Scientist: How does the starting nanobody sit on its target, a gamma-glutamylcyclotransferase family protein from Aliamphritea?

The target sequence is MQQHPLFIYGSLLDKDILSAVLGRTVDPDMVCPARLADFATHTYPNESFPLLKPSPGNFARGEVIYGMSQTDFDRINFYEGDEYGFGELEVELADGSLITATFNRSEPLEVNTPEWNLTCWQRDEKPTFIIMCQRYMALYGTMSIDEADAIWQQLVTEDQQRKAQSRNNLTPDMHTISPDGSEESIEESL

The starting design is QVQLVESGGGVVQAGGSLRLSCAASGSFFRILRMAWYRQAPGNVRRLVAAINSKDGATNYEDSVRGRFTISRDNAENTVSLQMNSLKPEDTAIYYCNVIYLISPSGSIGDSWGQGTQVTVSS

Backbone model:
Amino acid sequence: MQQHPLFIYGSLLDKDILSAVLGRTVDPDMVCPARLADFATHTYPNESFPLLKPSPGNFARGEVIYGMSQTDFDRINFYEGDEYGFGELEVELADGSLITATFNRSEPLEVNTPEWNLTCWQRDEKPTFIIMCQRYMALYGTMSIDEADAIWQQLVTEDQQRKAQSRNNLTPDMHTISPDGSEESIEESL
Amino acid sequence: QVQLVESGGGVVQAGGSLRLSCAASGSFFRILRMAWYRQAPGNVRRLVAAINSKDGATNYEDSVRGRFTISRDNAENTVSLQMNSLKPEDTAIYYCNVIYLISPSGSIGDSWGQGTQVTVSS
Repeated sequence: MQQHPLFIYGSLLDKDILSAVLGRTVDPDMVCPARLADFATHTYPNESFPLLKPSPGNFARGEVIYGMSQTDFDRINFYEGDEYGFGELEVELADGSLITATFNRSEPLEVNTPEWNLTCWQRDEKPTFIIMCQRYMALYGTMSIDEADAIWQQLVTEDQQRKAQSRNNLTPDMHTISPDGSEESIEESL
Repeated sequence: QVQLVESGGGVVQAGGSLRLSCAASGSFFRILRMAWYRQAPGNVRRLVAAINSKDGATNYEDSVRGRFTISRDNAENTVSLQMNSLKPEDTAIYYCNVIYLISPSGSIGDSWGQGTQVTVSS
């Protein structure tokens, strides 16, 4: 039973993404700025999606959403994947008060990447991401989680093929990566 | 959830070779990184080698560079570690590790195998 507001810090901060995921528009009066101490929001190396990085003394900025129904949480879980489910965090509101919030679990990672920026993500990634998100969320309520996982894998394959076709249109047609021409140091990213 | 099955461990004489294999199965949006770690008795688990699933970039612990080779098969979601010129100090439990995207949102999962014993006799 969800008794706490939901804390969000990534793509769900975009209102179009959030509405597509929830299948409804969220009342702005139910959304408040919040931040998570001792973390920051960064990208995964060579990727555009956000993750939490342990970052003592810093904050991962986000929002809390009040008034979430069980159906809302079920749709979030479908969107985020059901693997880890929900957990709880203590977050700080704009007035400095601390509250317990629910969040969809994700493994924090130590990374040396730039901080994730919502405005940049909205410019560069959102135009195609929203289409995939809408296609994926159209599956909610029409099949079991296990059936949706199979379709999820199909969408991954299509996305990988689409990105490879875009790369081939900009680069020579050889599909061979040099066997082992260069090495990168293993960083704290895991 | 991703499940990992390691194989290929065993007992070998110093100077010998072994090939470890790890197959990933289950539900995920995309595998990001596959790696081998090892843990000798009384020590912490340490990275041995990693391979990025997107571009195939590799990284190795200094003590195994030139002797161990990590490779992947993205179609089979399998990572292998070819271990040549094995030394007694390579004796450890070897663990497969995968970092993956759970969903398009960027939720991250982290899975570990049960471990496979490698013992190098001098």

Colleague: All structures and binding effects here are computed, not measured, and may be mistaken. The binder's CDR3 loop lies across target F49, Y79, E80, E83 and Y84, mixing hydrophobic contacts with hydrogen bonds. In CDR1, F29 meets target W152, and L32 meets target Y44 and F49. Binder R30 and K54 both form salt bridges with target E47.

Scientist: What does D110N do in CDR3?

Colleague: The modelled interaction gets stronger, and this variant becomes the baseline. Both residues touch target E107 and hydrogen-bond through their backbone to target Y84. The pose shifts and binder K54 loses its salt bridge. Removing a negative charge beside a glutamate plausibly relieves repulsion.

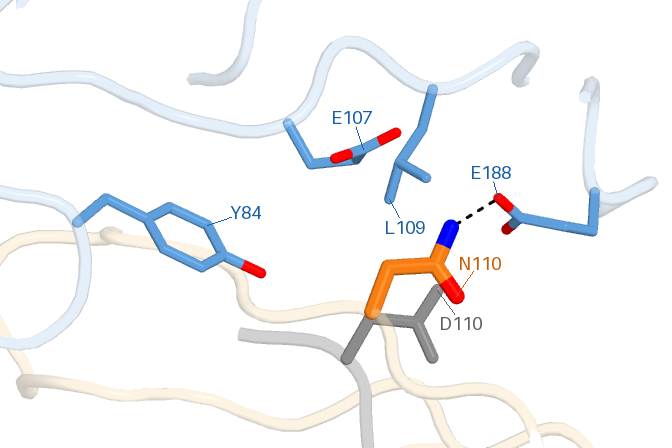
D110N near target Y84 and E107, with the old side chain gray, the new one orange and target residues blue. Here and below, any dashes link polar atoms that lie close in one sampled model; some don't hold up in repeat predictions, and the text doesn't count them.

Scientist: And L101R, in the same loop?

Colleague: The predicted effect is negative. Arginine still rests against target F49, but the binder moves and its Q1 loses a hydrogen bond to target E83. Despite new contacts elsewhere, that aromatic ring probably suits an uncharged, hydrophobic neighbour better.

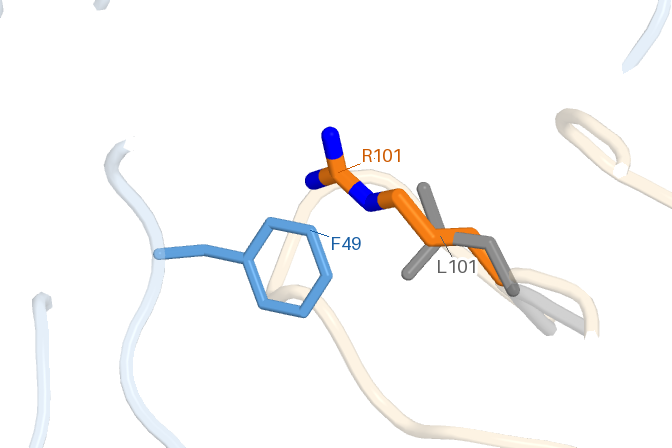
L101R beside target F49.

Scientist: What about S107R?

Colleague: It is predicted to be tolerated, with no real gain, so the baseline stays. Serine's hydrogen bonds to target E80 give way to packing against target E80 and N104. Binder S103 gains a bond to the E80 backbone, which may compensate.

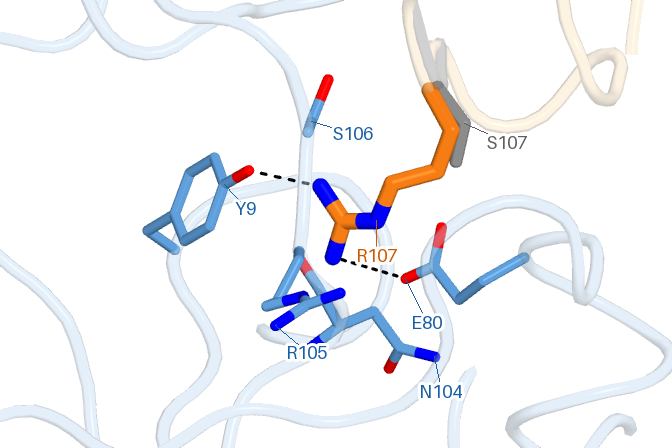
S107R near target E80 and N104.

Scientist: How does R30L+N97Y fare?

Colleague: This variant is expected to be a weaker binder. Position 30 in CDR1 loses its salt bridge to target E47 and only grazes target Q153, while position 97 makes no lasting contact either way. In the shifted pose, binder K54 regains its bridge, but binder S107 loses its bond to the target E80 backbone. Neither substitution can be blamed alone.

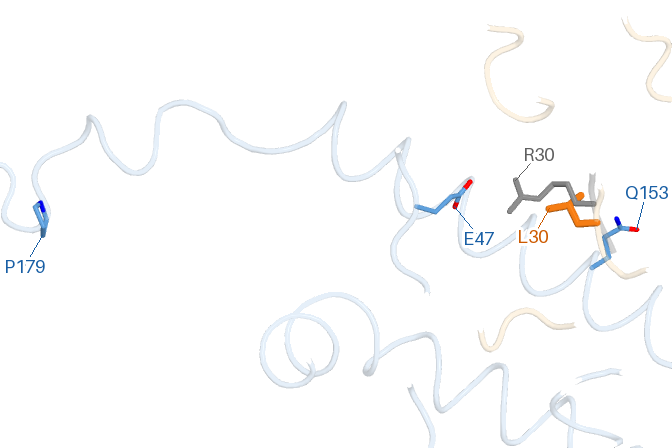
R30L with target E47 and Q153.

Scientist: And S105D in CDR3?

Colleague: It is predicted to be severely damaging. Serine lies against target Y79 and hydrogen-bonds to target E80, whereas the variant cannot be placed reliably. Aspartate would face that glutamate with a like charge, a likely source of repulsion.

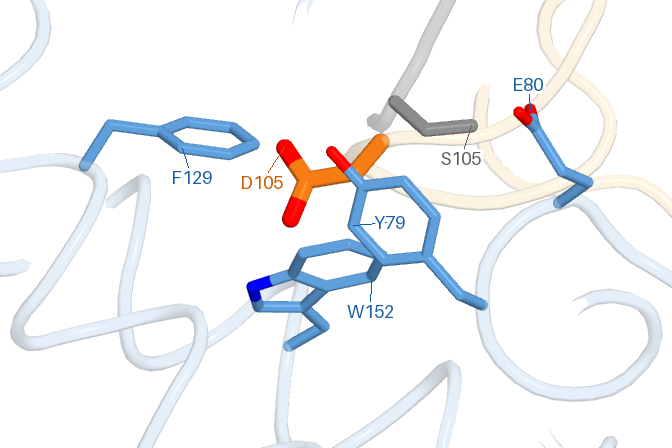
S105D laid onto the earlier pose, near target Y79 and E80.

Scientist: What happens with R30Y?

Colleague: The modelled interaction gets weaker. Tyrosine trades the bridge to target E47 for contact with target V156 and a hydrogen bond to target Q160. Again the pose shifts, binder K54 recovers its bridge and binder S107 loses a hydrogen bond. The new contacts apparently do not repay the losses.

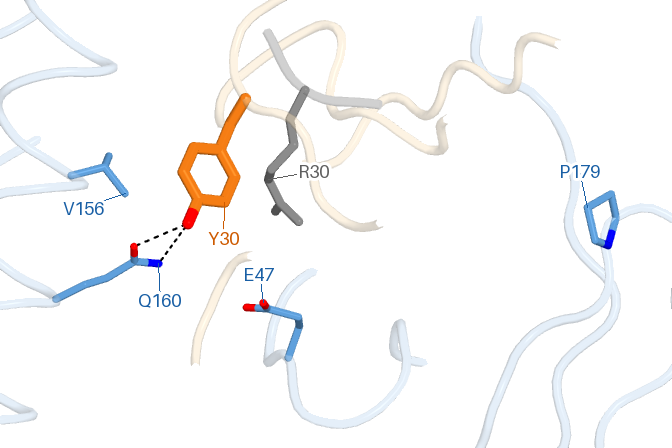
R30Y with target E47, V156 and Q160.

Scientist: And R33N, also in CDR1?

Colleague: The predicted effect is neutral, and the baseline is unchanged. Arginine's contact with target I186 goes, and asparagine only brushes target Y44. Binder K54 regains its salt bridge as the pose adjusts, perhaps balancing the loss.

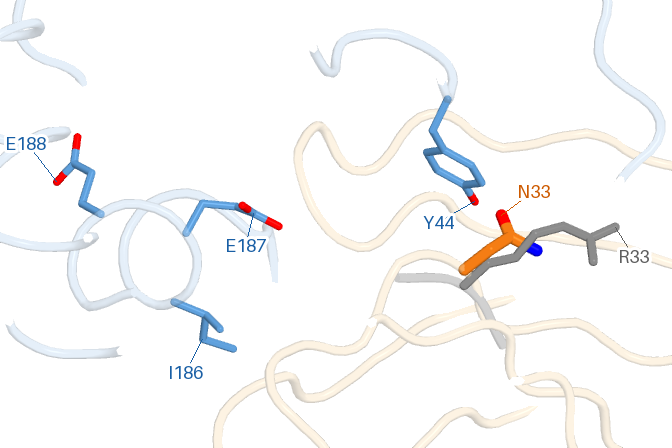
R33N with target Y44 and I186.

Scientist: What about its neighbour, L32Q?

Colleague: That is expected to be a far weaker binder. Leucine nestles against target Y44 and F49, and with glutamine no dependable binding arrangement emerges. A polar amide probably fits poorly against those rings.

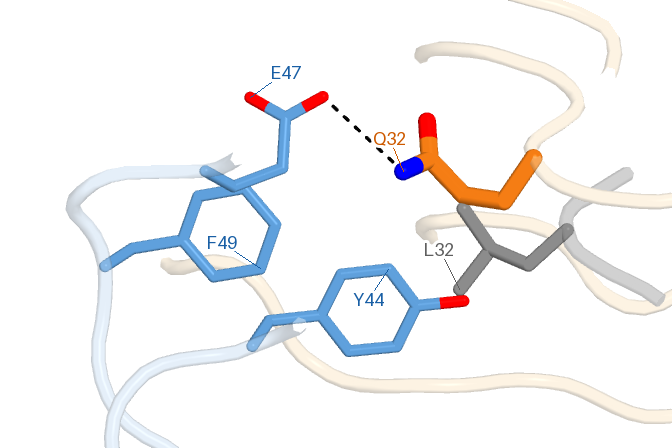
L32Q beside target Y44 and F49.

Scientist: What does S107G do?

Colleague: It is predicted to be advantageous, and joins D110N in the baseline. Glycine gives up the hydrogen bonds to target E80 and scarcely reaches target S106. However, binder I108 now meets target L51, and binder K54 bridges to target E47 again. Glycine's backbone freedom may let the loop settle better.

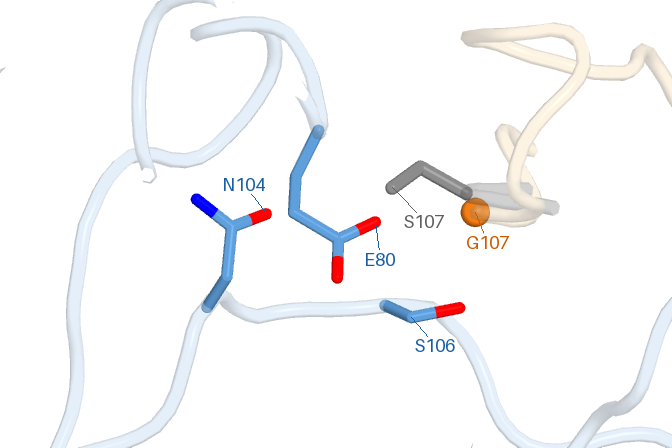
S107G near target E80, N104 and S106.

Scientist: And G107H+I108K?

Colleague: The predicted effect is strongly negative. In the baseline, G107 hardly engages the target, but I108 sits among target F49, L51, E107 and L109 and makes backbone hydrogen bonds. The variant has no trustworthy placement. Lysine in that largely hydrophobic patch is a plausible cause, though histidine may contribute.

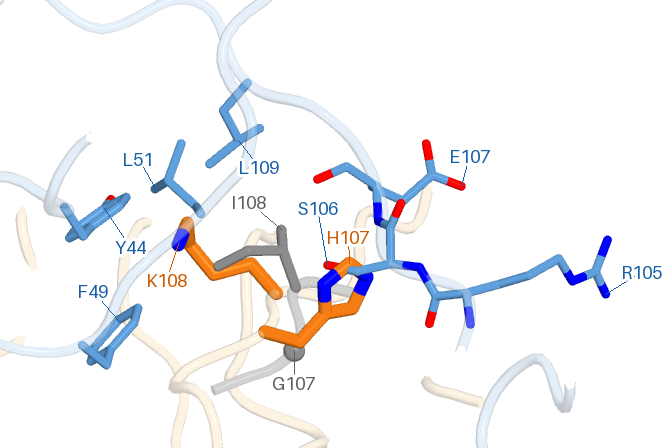
G107H+I108K laid onto the earlier pose, near target F49, L51 and L109.

Scientist: How about F29H+Y100R, spanning CDR1 and CDR3?

Colleague: The modelled interaction gets weaker. Position 29 leaves target W152, Q153 and V156 to hydrogen-bond with target D149. Position 100 swaps its hydrogen bond and packing with target E83 for a salt bridge. The binder moves, and its K54 bridge breaks. Lost aromatic packing may outweigh the polar gains, but the two effects cannot be separated.

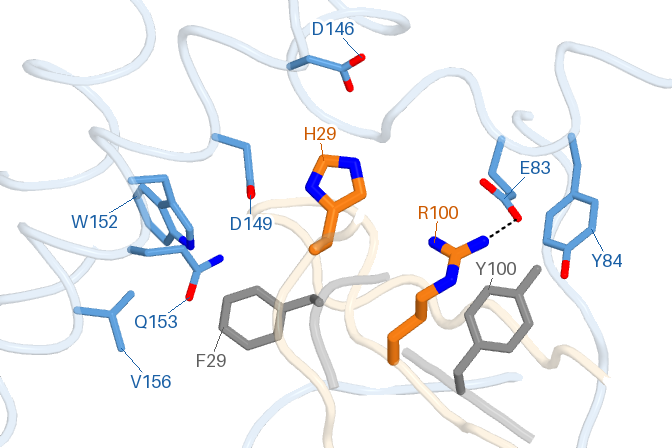
F29H+Y100R with target E83, D149 and W152.

Scientist: What does G106S do in CDR3?

Colleague: It is predicted to be very damaging. Glycine skims target F49 and E80, while serine skims only E80 in an altered pose. Such slight contacts do not explain the result, though the loop may need glycine's flexibility.

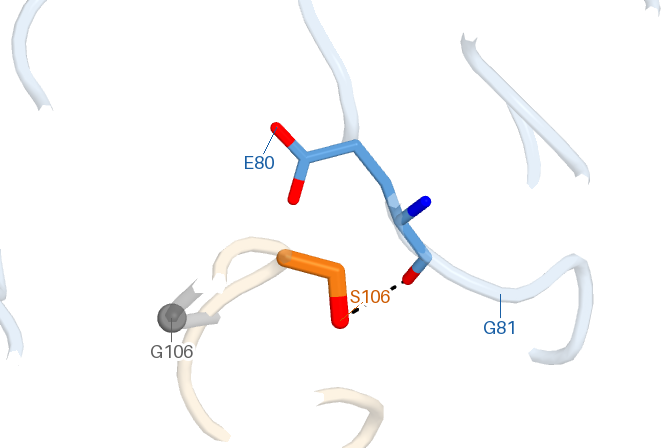
G106S near target E80 and G81, with the old binder laid onto the new pose.

Scientist: And I102T+S103E?

Colleague: This variant is expected to be a much weaker binder. Binder I102 normally lies against target G81 and E83, while binder S103 bonds to the target Y79 backbone and touches target E80. After the substitutions, the binding geometry is uncertain. Adding acid beside E80 could be responsible, as could shrinking the hydrophobic side chain.

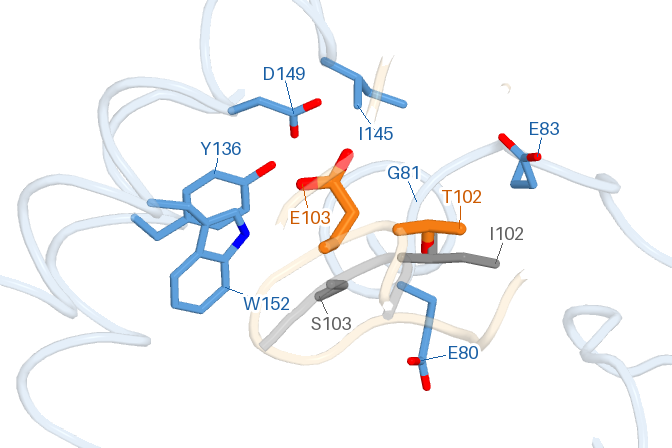
I102T+S103E laid onto the earlier pose, near target E80, G81 and E83.

Scientist: What about R30G+L32V?

Colleague: The predicted effect is positive, and both enter the baseline. Glycine loses the bridge to target E47, and valine only brushes target Y44 and E47, where leucine pressed against Y44 and F49. The pose shifts, shedding some contacts, but binder S27 now leans on target D146 and binder F28 engages target D149 and Q153. Smaller side chains may let CDR1 settle against that helix, although neither substitution can take the credit alone.

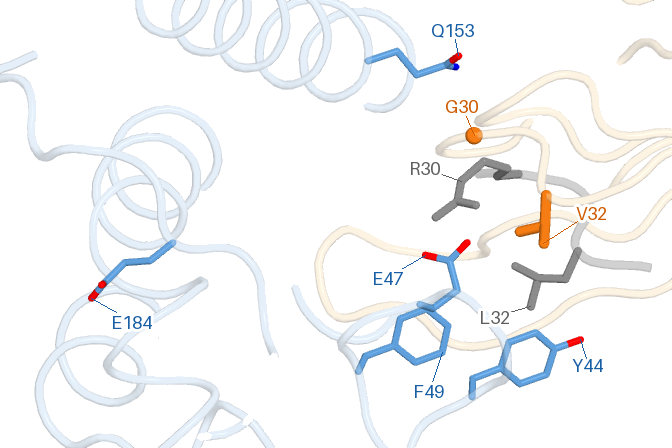
R30G+L32V with target Y44, E47, F49 and Q153.

Scientist: How does G26A+I99W fare?

Colleague: The modelled interaction gets much weaker. Binder G26 only just reaches target D149, as binder I99 does target Y44, and the variant finds no convincing fit. Added bulk might disturb either loop, but these faint contacts leave the cause open.

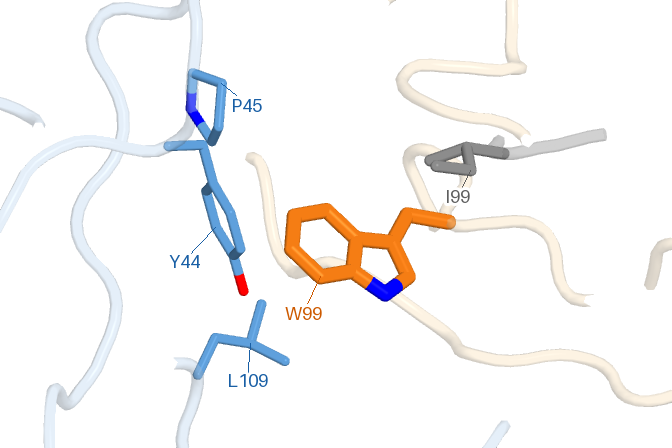
I99W near target Y44, P45 and L109.

Scientist: And G106S on this baseline?

Colleague: The predicted effect is again strongly negative. Glycine has only marginal contact with target F49, yet with serine the binder cannot be positioned confidently. The repeat suggests a requirement of loop shape or space.

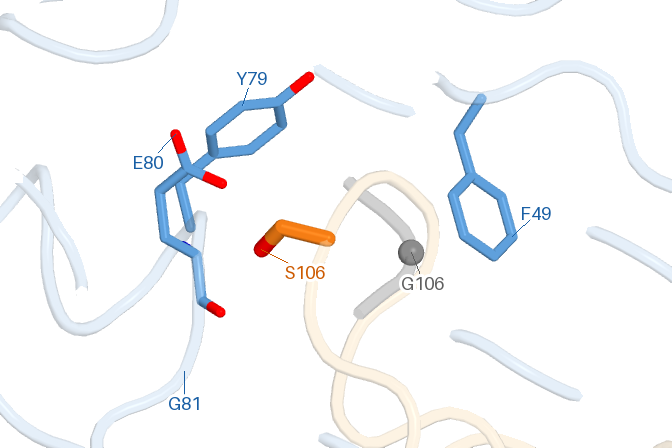
G106S laid onto the earlier pose, near target F49 and E80.

Scientist: What does S103K do?

Colleague: It is predicted to be highly damaging. Serine hydrogen-bonds to the backbone of target Y79 and E80, and lysine leaves no reliable pose. Since the variant carrying glutamate here also fares badly, size and hydrogen-bond geometry may matter more than charge.

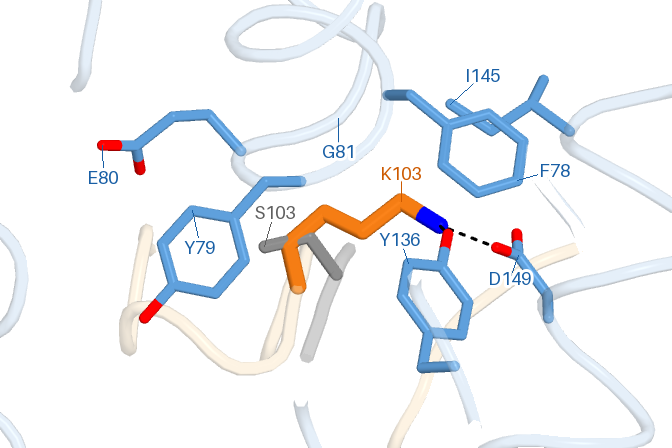
S103K near target Y79, E80 and Y136.

Scientist: Which design comes out best overall?

Colleague: The one with R30G+L32V+S107G+D110N. It is expected to be a far stronger binder than the start, though confidence in its interface is moderate.

Its sequence is QVQLVESGGGVVQAGGSLRLSCAASGSFFGIVRMAWYRQAPGNVRRLVAAINSKDGATNYEDSVRGRFTISRDNAENTVSLQMNSLKPEDTAIYYCNVIYLISPSGGIGNSWGQGTQVTVSS

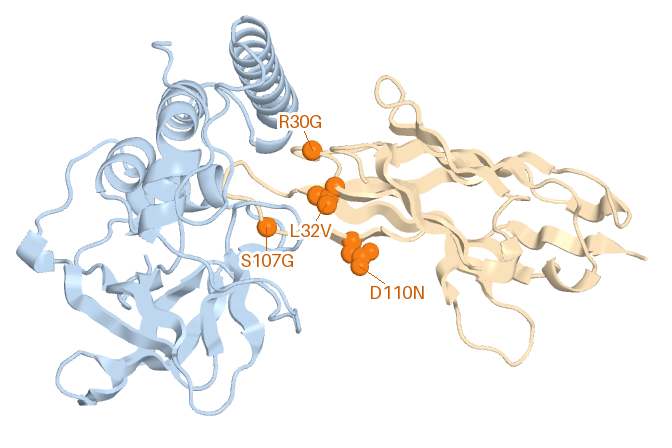
The final complex, with the target pale blue, the binder pale orange and side chains that differ from the start as orange spheres.

Scientist: So what does this target want from a binder?

Colleague: The predictions favor hydrophobic side chains on two aromatic patches. Binder L101 and I108 cover target F49, with I108 also reaching target Y44, while binder F29 and P104 meet target Y136 and W152. Small hydroxyl groups at binder S103 and S105 suit target Y79 and E80, and binder Y100 and I102 rest against target E83. Binder S27 and the F28 backbone hydrogen-bond to the helix bearing target D149, and binder K54 pairs with target E47.

They also favor glycine at binder positions 106 and 107, a neutral amide at 110, and small residues at 30 and 32 taken together. They disfavor aspartate at 105, long charged side chains at 103, and polar or charged replacements facing target F49. Although the site is acidic, no variant that adds a lysine or arginine improves predicted binding.